Researcher: The target is a Phd/YefM family antitoxin from a type II toxin-antitoxin system of Fusobacterium animalis.

Its sequence: MIATNYSEVRNNLKTYCDKATKDYETIIITRKNNENVVLMSEEEYNNLMENLYELCQNTRDSSTHRVLVVRGSEQKINWL

The starting design, a helical minibinder of 89 residues: SDLEIFRILSQMFVKAKSPEAKFILAMLMGKLLMKASPEQVKERSRVLVEVSGSKEELKEIVESLLQVLPPEKAKELKKAMNEVLEEQQ

Here is the predicted structure of the unmutated complex.
Amino acid sequence: MIATNYSEVRNNLKTYCDKATKDYETIIITRKNNENVVLMSEEEYNNLMENLYELCQNTRDSSTHRVLVVRGSEQKINWL
Amino acid sequence: SDLEIFRILSQMFVKAKSPEAKFILAMLMGKLLMKASPEQVKERSRVLVEVSGSKEELKEIVESLLQVLPPEKAKELKKAMNEVLEEQQ
Repeated sequence: MIATNYSEVRNNLKTYCDKATKDYETIIITRKNNENVVLMSEEEYNNLMENLYELCQNTRDSSTHRVLVVRGSEQKINWL
Repeated sequence: SDLEIFRILSQMFVKAKSPEAKFILAMLMGKLLMKASPEQVKERSRVLVEVSGSKEELKEIVESLLQVLPPEKAKELKKAMNEVLEEQQ
């Protein structure tokens, strides 16, 4: 996982896209006013959304208010 | 550094408005905790207290992390959080 500023990514976009897709790096792009952006591969994004869907379907917290995080007894997270 | 990245992610979590964004941020923070030593987990626990503006915000971020972490790392985070909170009394 990498954090770098907007200008660095702008000047080296191919390099950071390749890091995301080939090395499974998540890039945190820092900007003014803490308006940060996350750069990740489509594959990493799809994996996170699949993990989210599985957690929502397989576990309920009885105190839940639509919290997307579930209790740890069903840890089926795929970490890329 | 991983500590500064963890701080940035924690700040983003507190500001996030959607449950989906909070889940993604908890997962990314979890990646950094998975490779952290016990001492580094304690450092990151101090960051969670620092970035949280209320006990409710702190509870939300910690509970989100505990639910995405494997049992062993979740136990380690619980221990670290208890130690950090005791130091502040």

Where does it sit?

Modeller: Binder helix 1 lies against the target's N-terminus, I28 and N36. Helix 2 covers target L48, L52 and L55 and forms a salt bridge to E44, while helix 4 reaches target V69. All structures and binding outcomes here are computed predictions, not measurements. Each variant is compared with the template, the best design so far.

Researcher: Binder L9, in helix 1, rests against target M1 and I28. Is the binder worse after L to W at position 9?

Modeller: Yes, it is predicted to bind far worse, and no reliable pose emerges. The indole is probably too bulky for the space leucine fills.

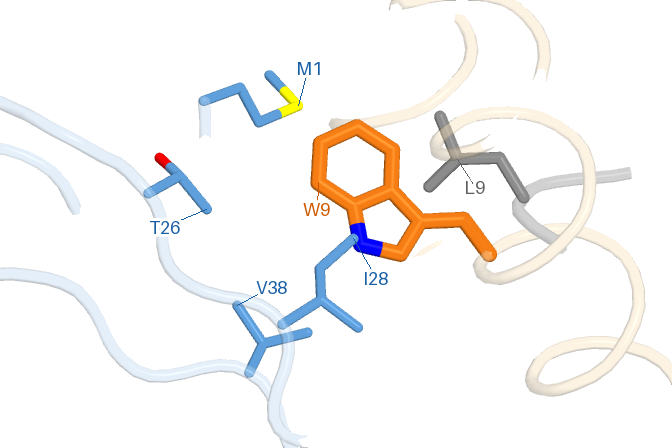
L to W at position 9, with the old side chain gray, the new one orange, and target M1, T26, I28 and V38 blue. Each close-up shows one of several predicted models, with close polar atoms joined by dashes; the text goes by what most predictions agree on, which may be fewer bonds.

Researcher: Binder M27, in helix 2, contacts target L48. Does M to I at position 27 make a stronger or weaker binder?

Modeller: Neither; it is predicted to be on par with the template, which stays. Isoleucine still meets L48, apparently supplying a similar hydrophobic contact.

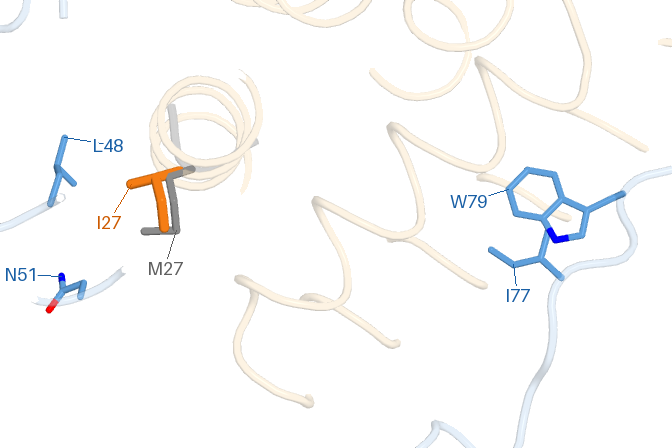
M to I at position 27, with target L48, N51, I77 and W79.

Researcher: Binder L69 sits in a loop without lasting target contact. Is L to I at position 69 predicted to strengthen or weaken binding?

Modeller: Neither; predicted binding stays about the same, and leucine is retained. Isoleucine does not engage the target either, and binder F23 loses target N51 at no evident cost.

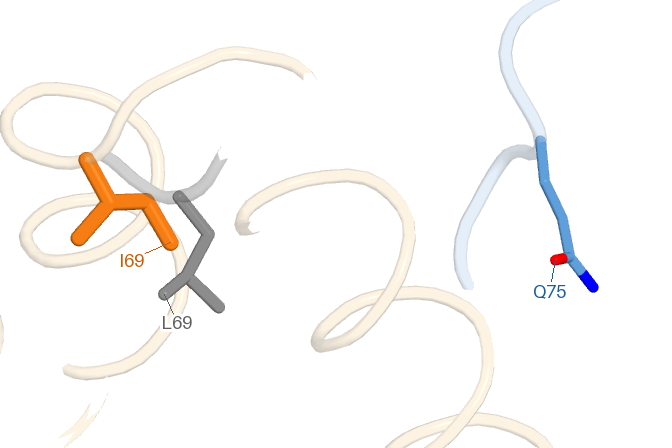
L to I at position 69, with target Q75.

Researcher: Binder V68, in helix 4, also lacks a consistent target partner. Does V to Q at position 68 improve binding?

Modeller: No, predicted binding declines, and the binder's placement becomes uncertain. Direct contacts do not explain this; a polar amide may disturb the binder's own packing.

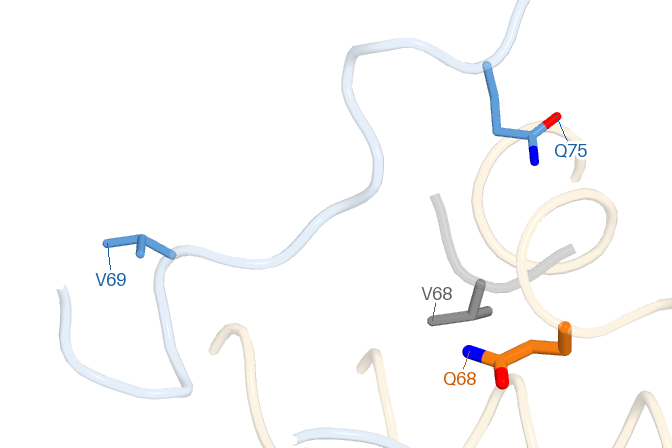
V to Q at position 68, with target V69 and Q75.

Researcher: Binder L28, in helix 2, nestles against target M1 and T26. How does L to Y at position 28 affect the thermodynamic favourability of binding?

Modeller: It is predicted to go down, with no dependable pose. Tyrosine's ring and hydroxyl may fit poorly in a space suited to leucine.

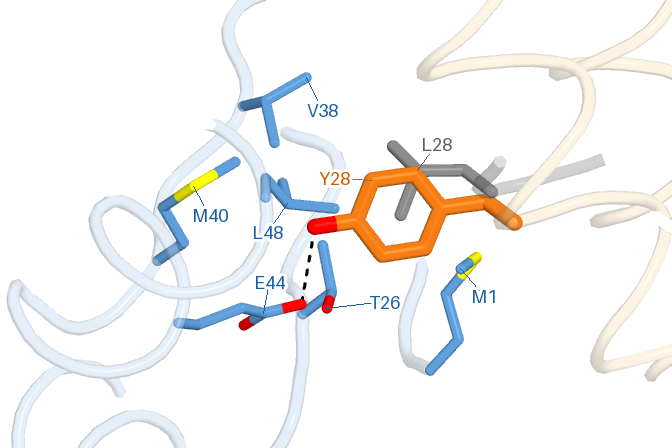
L to Y at position 28, with target M1, T26, E44 and L48.

Researcher: Back at binder M27, which touches target L48, does M to L at position 27 impair binding?

Modeller: Yes, modelled binding is impaired, and the complex is too uncertain to assign contacts. Since isoleucine is tolerated, shape seems to matter here beyond hydrophobicity.

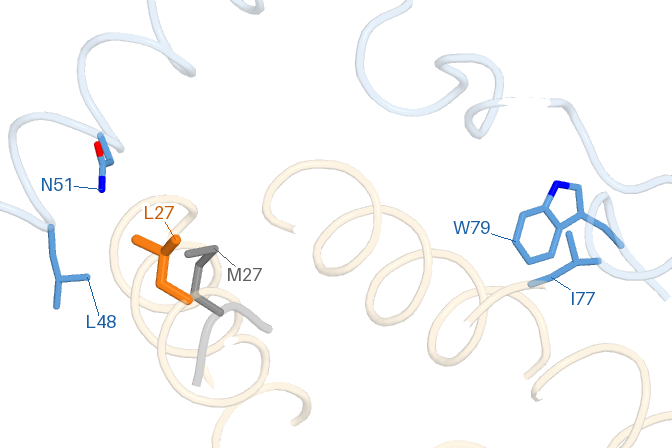
M to L at position 27, with target L48, N51, I77 and W79.

Researcher: Is the binder worse after V to F at position 68, where valine has no regular target contact?

Modeller: Yes, it is expected to bind worse, with no trustworthy pose. Both glutamine and phenylalanine fall short, suggesting that this position needs something compact. The starting design remains the template.

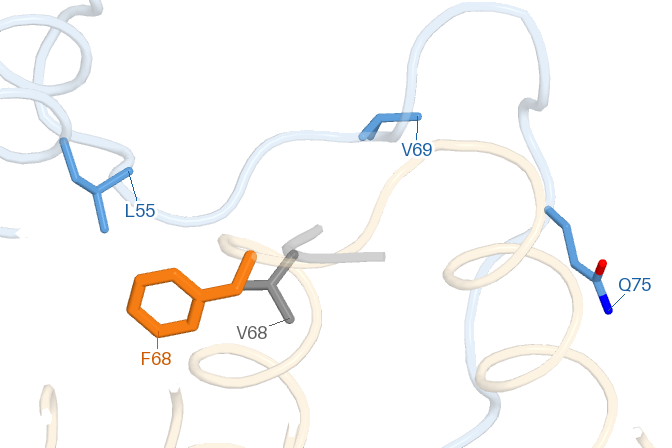
V to F at position 68, with target L55, V69 and Q75.

Researcher: Binder K78, in helix 5, makes no persistent target contact. Is the variant with K to A at position 78 stronger or weaker?

Modeller: Stronger in the prediction, so it becomes the template. A78 lies against target Q75 and I77. Binder L66 also gains Q75 and binder M27 gains target L52, while binder F23 loses target N51. Removing a long, charged side chain probably lets the target's C-terminal tail settle against the binder.

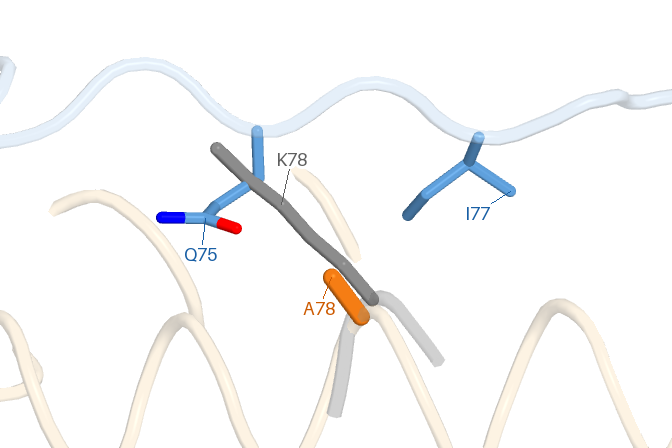
K to A at position 78, with target Q75 and I77.

Researcher: In this template, K15 of helix 1 hydrogen-bonds to the backbone of target N34. Is K to L at position 15 predicted to strengthen or weaken binding?

Modeller: It is predicted to weaken it greatly. Leucine finds no stable target contact, and its side chain cannot donate a hydrogen bond, which likely accounts for the loss.

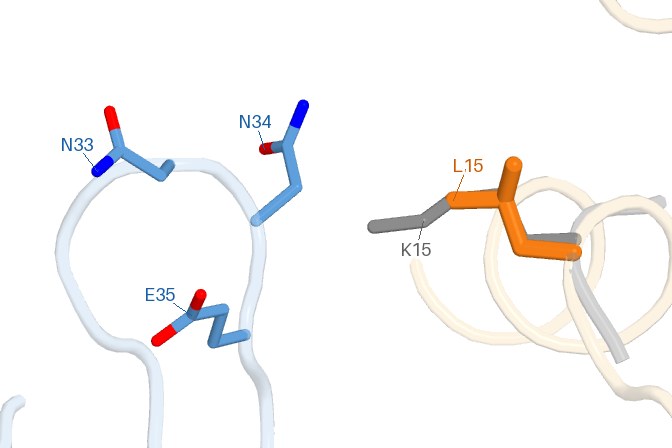
K to L at position 15, with target N33, N34 and E35.

Researcher: Binder L28 still meets target M1 and T26. Compared with the template, does L to I at position 28 improve binding?

Modeller: No, predicted binding declines sharply. Isoleucine keeps target M1 but trades T26 for L48; binder F23 gains target L68, and binder K75 gains target Q75. Added contacts need not mean a better fit. Taken with tyrosine, this suggests that leucine's particular shape matters.

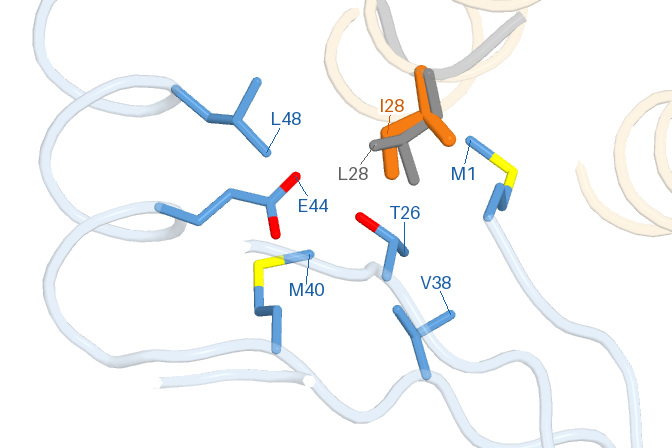
L to I at position 28, with target M1, T26, E44 and L48.

Researcher: Binder V62, in helix 4, leans on target W79. How does V to T at position 62 affect the favourability of binding?

Modeller: It is essentially unaffected in the prediction, and valine stays. Threonine keeps the W79 contact, probably because its branched shape resembles valine's.

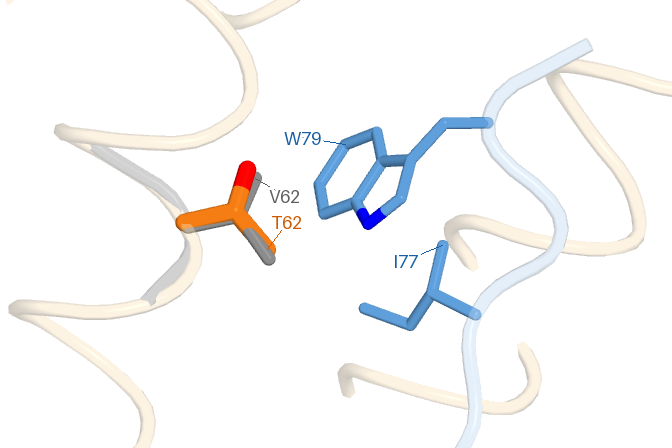
V to T at position 62, with target I77 and W79.

Researcher: Binder M27 now spans target L48, N51 and L52. Does M to L at position 27 impair binding in this template?

Modeller: Yes, predicted binding is severely impaired. Leucine retains only L48. It plausibly cannot follow the target helix as flexible methionine does, although isoleucine's earlier tolerance argues against length alone.

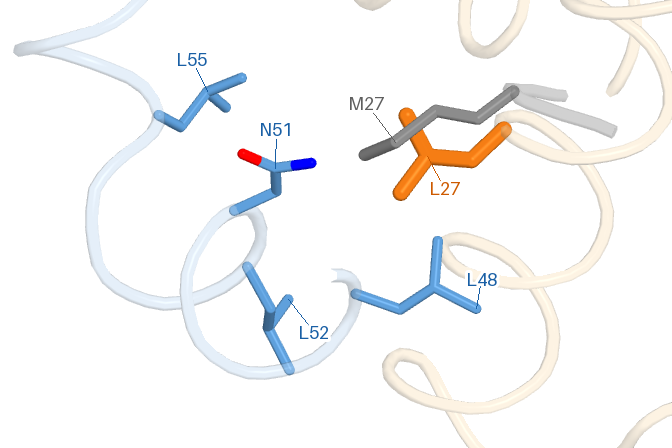
M to L at position 27, with target L48, N51, L52 and L55.

Researcher: Binder E20, in helix 2, touches target L52. Is the binder worse after E to H at position 20?

Modeller: No, it is predicted to bind about the same, and glutamate remains. Histidine keeps L52, so that contact seems not to need a negative charge. Binder V68 gains a backbone hydrogen bond to target R71, while binder M27 loses target N51.

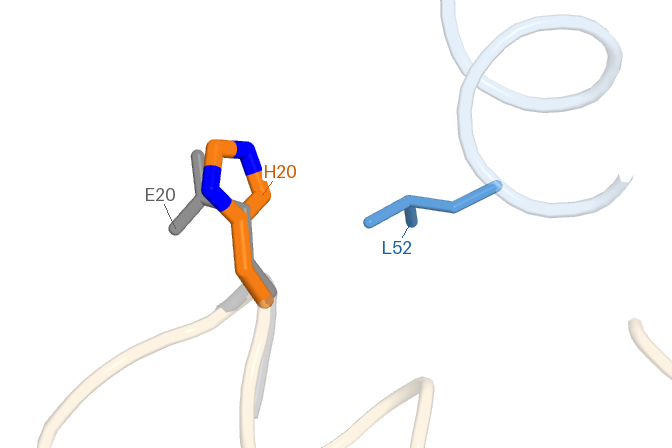
E to H at position 20, with target L52.

Researcher: In the current template, V68 grazes target L55 and R71. Does V to Q at position 68 make a stronger or weaker binder here?

Modeller: Much weaker, by prediction, and without a credible pose. This again suggests that the spot suits a small nonpolar residue.

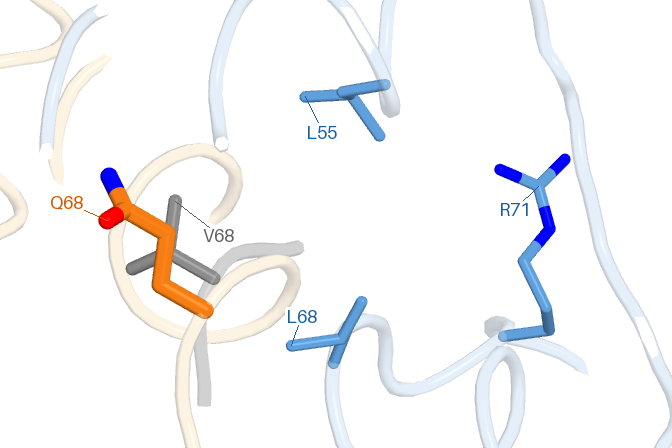
V to Q at position 68, with target L55, L68 and R71.

Researcher: Binder P19, early in helix 2, has no sustained target contact. Is P to F at position 19 predicted to strengthen or weaken binding?

Modeller: It is predicted to strengthen it, and the mutation joins A78 in the template. F19 lightly brushes target L52 and R66, while binder I5 loses target A3. The ring may cover surface that proline cannot reach, though such faint contacts are only a partial explanation.

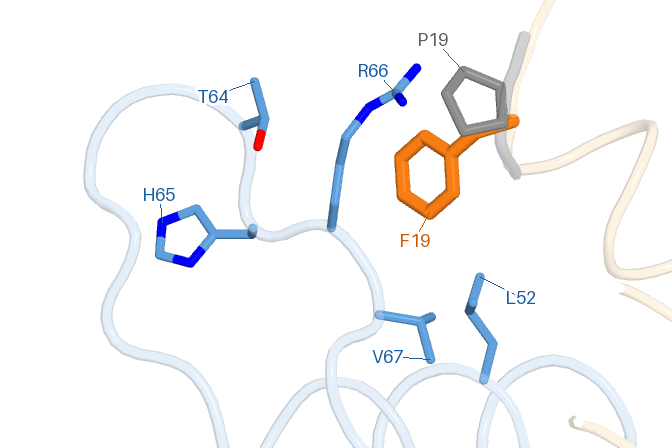
P to F at position 19, with target L52, R66 and V67.

Researcher: Binder L58, in helix 4, sits against target W79. What does L to A at position 58 do to the favourability of binding?

Modeller: Computed favourability hardly changes, so the template keeps leucine. Alanine still touches W79, binder M81 joins it there, and binder I5 regains target A3. These contacts may offset the lost bulk.

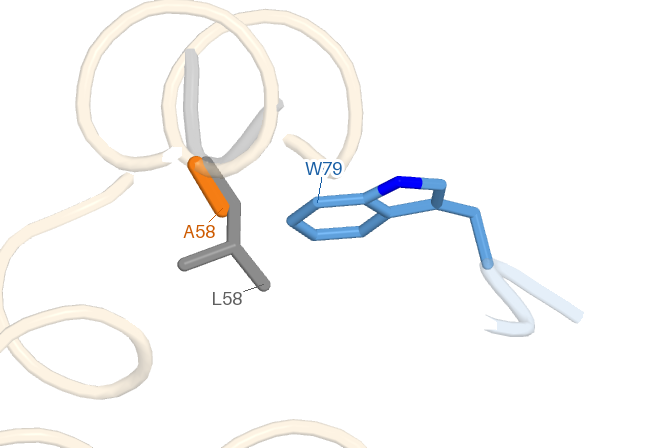
L to A at position 58, with target W79.

Researcher: Binder I24, in helix 2, only skims target L48 and M49. Does I to Q at position 24 impair binding?

Modeller: Yes, modelled binding is heavily impaired. Glutamine makes marginal contact with target Y45 and M49, and binder I5 regains target A3. The likely cost is placing an amide in hydrophobic surroundings without a hydrogen-bond partner.

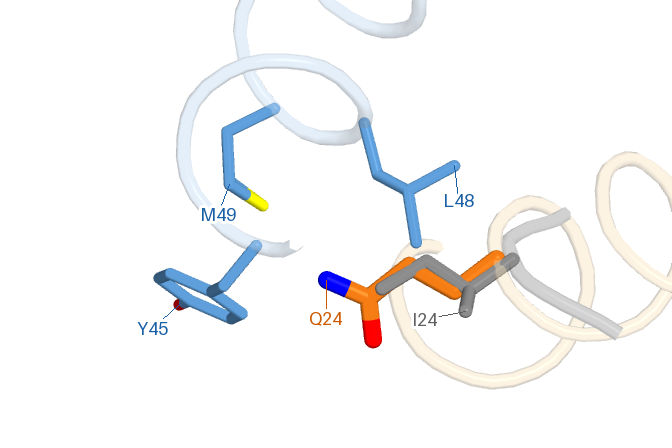
I to Q at position 24, with target Y45, L48 and M49.

Researcher: Binder E20 still contacts target L52. Is the binder worse after E to D at position 20?

Modeller: No, expected binding is about the same, and the mutation is not carried forward. Aspartate keeps L52, and binder I5 again picks up target A3. As with histidine, the L52 contact appears undemanding about side-chain shape.

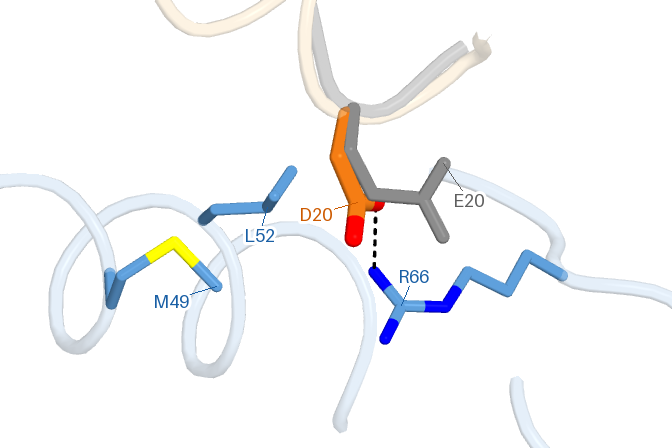
E to D at position 20, with target M49, L52 and R66.

Researcher: Binder F23, in helix 2, presses on target L52 and L55. Is the variant with F to G at position 23 stronger or weaker?

Modeller: Stronger, as modelled, and it becomes the template. G23 makes only glancing contact with target L52 and L68, but binder E20 now meets target M49 and hydrogen-bonds to Y53, and binder I5 recovers target A3. Glycine usually destabilizes helices, yet removing the ring may let helix 2 seat more closely.

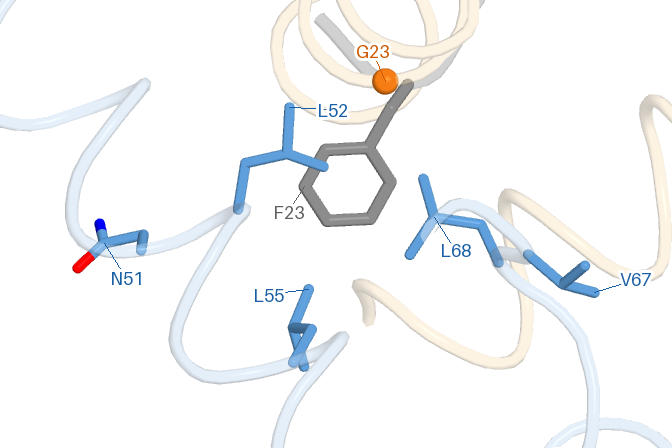
F to G at position 23, with target L52, L55 and L68.

Researcher: Which design is best overall?

Modeller: The one combining K to A at position 78, P to F at position 19 and F to G at position 23. It is predicted to bind far better than the start, with a confidently modelled interface.

Its sequence: SDLEIFRILSQMFVKAKSFEAKGILAMLMGKLLMKASPEQVKERSRVLVEVSGSKEELKEIVESLLQVLPPEKAKELAKAMNEVLEEQQ

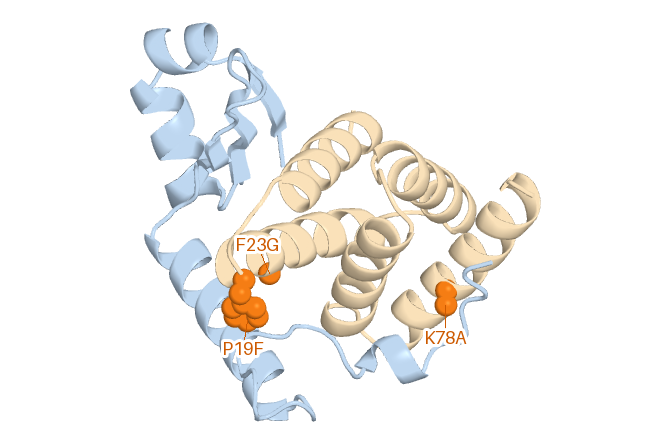
The final complex, with the target pale blue, the binder pale orange, and the changed positions 19, 23 and 78 as orange spheres.

Researcher: What does this target want from a binder?

Modeller: The predictions favor well-fitted hydrophobic side chains backed by polar anchors. Binder I5, L9, L28 and L32 gather around target M1, with leucine preferred at 9 and 28. Binder I24 and M27 cover the target helix around L48, and the aromatic F19 ends up against target L52, C56 and R66 through L68. Binder K55, L58, K59, V62 and L85 surround target W79, where alanine at 58 or threonine at 62 is tolerated.

Among the polar links, binder K15 bonds to the backbone of target N34, and replacing it with leucine is costly. Binder K31 pairs with target E44, while binder Q67 and N82 bond to target backbone, though no variant probes these. Binder E20 reaches target Y53 once G23 is present, so its earlier tolerance may no longer hold.

The predictions also favor small residues at binder positions 23 and 78, probably to make room for the target. They argue against large aromatics at 9, 28 and 68, glutamine at 24 and 68, and even the seemingly conservative leucine at 27 or isoleucine at 28.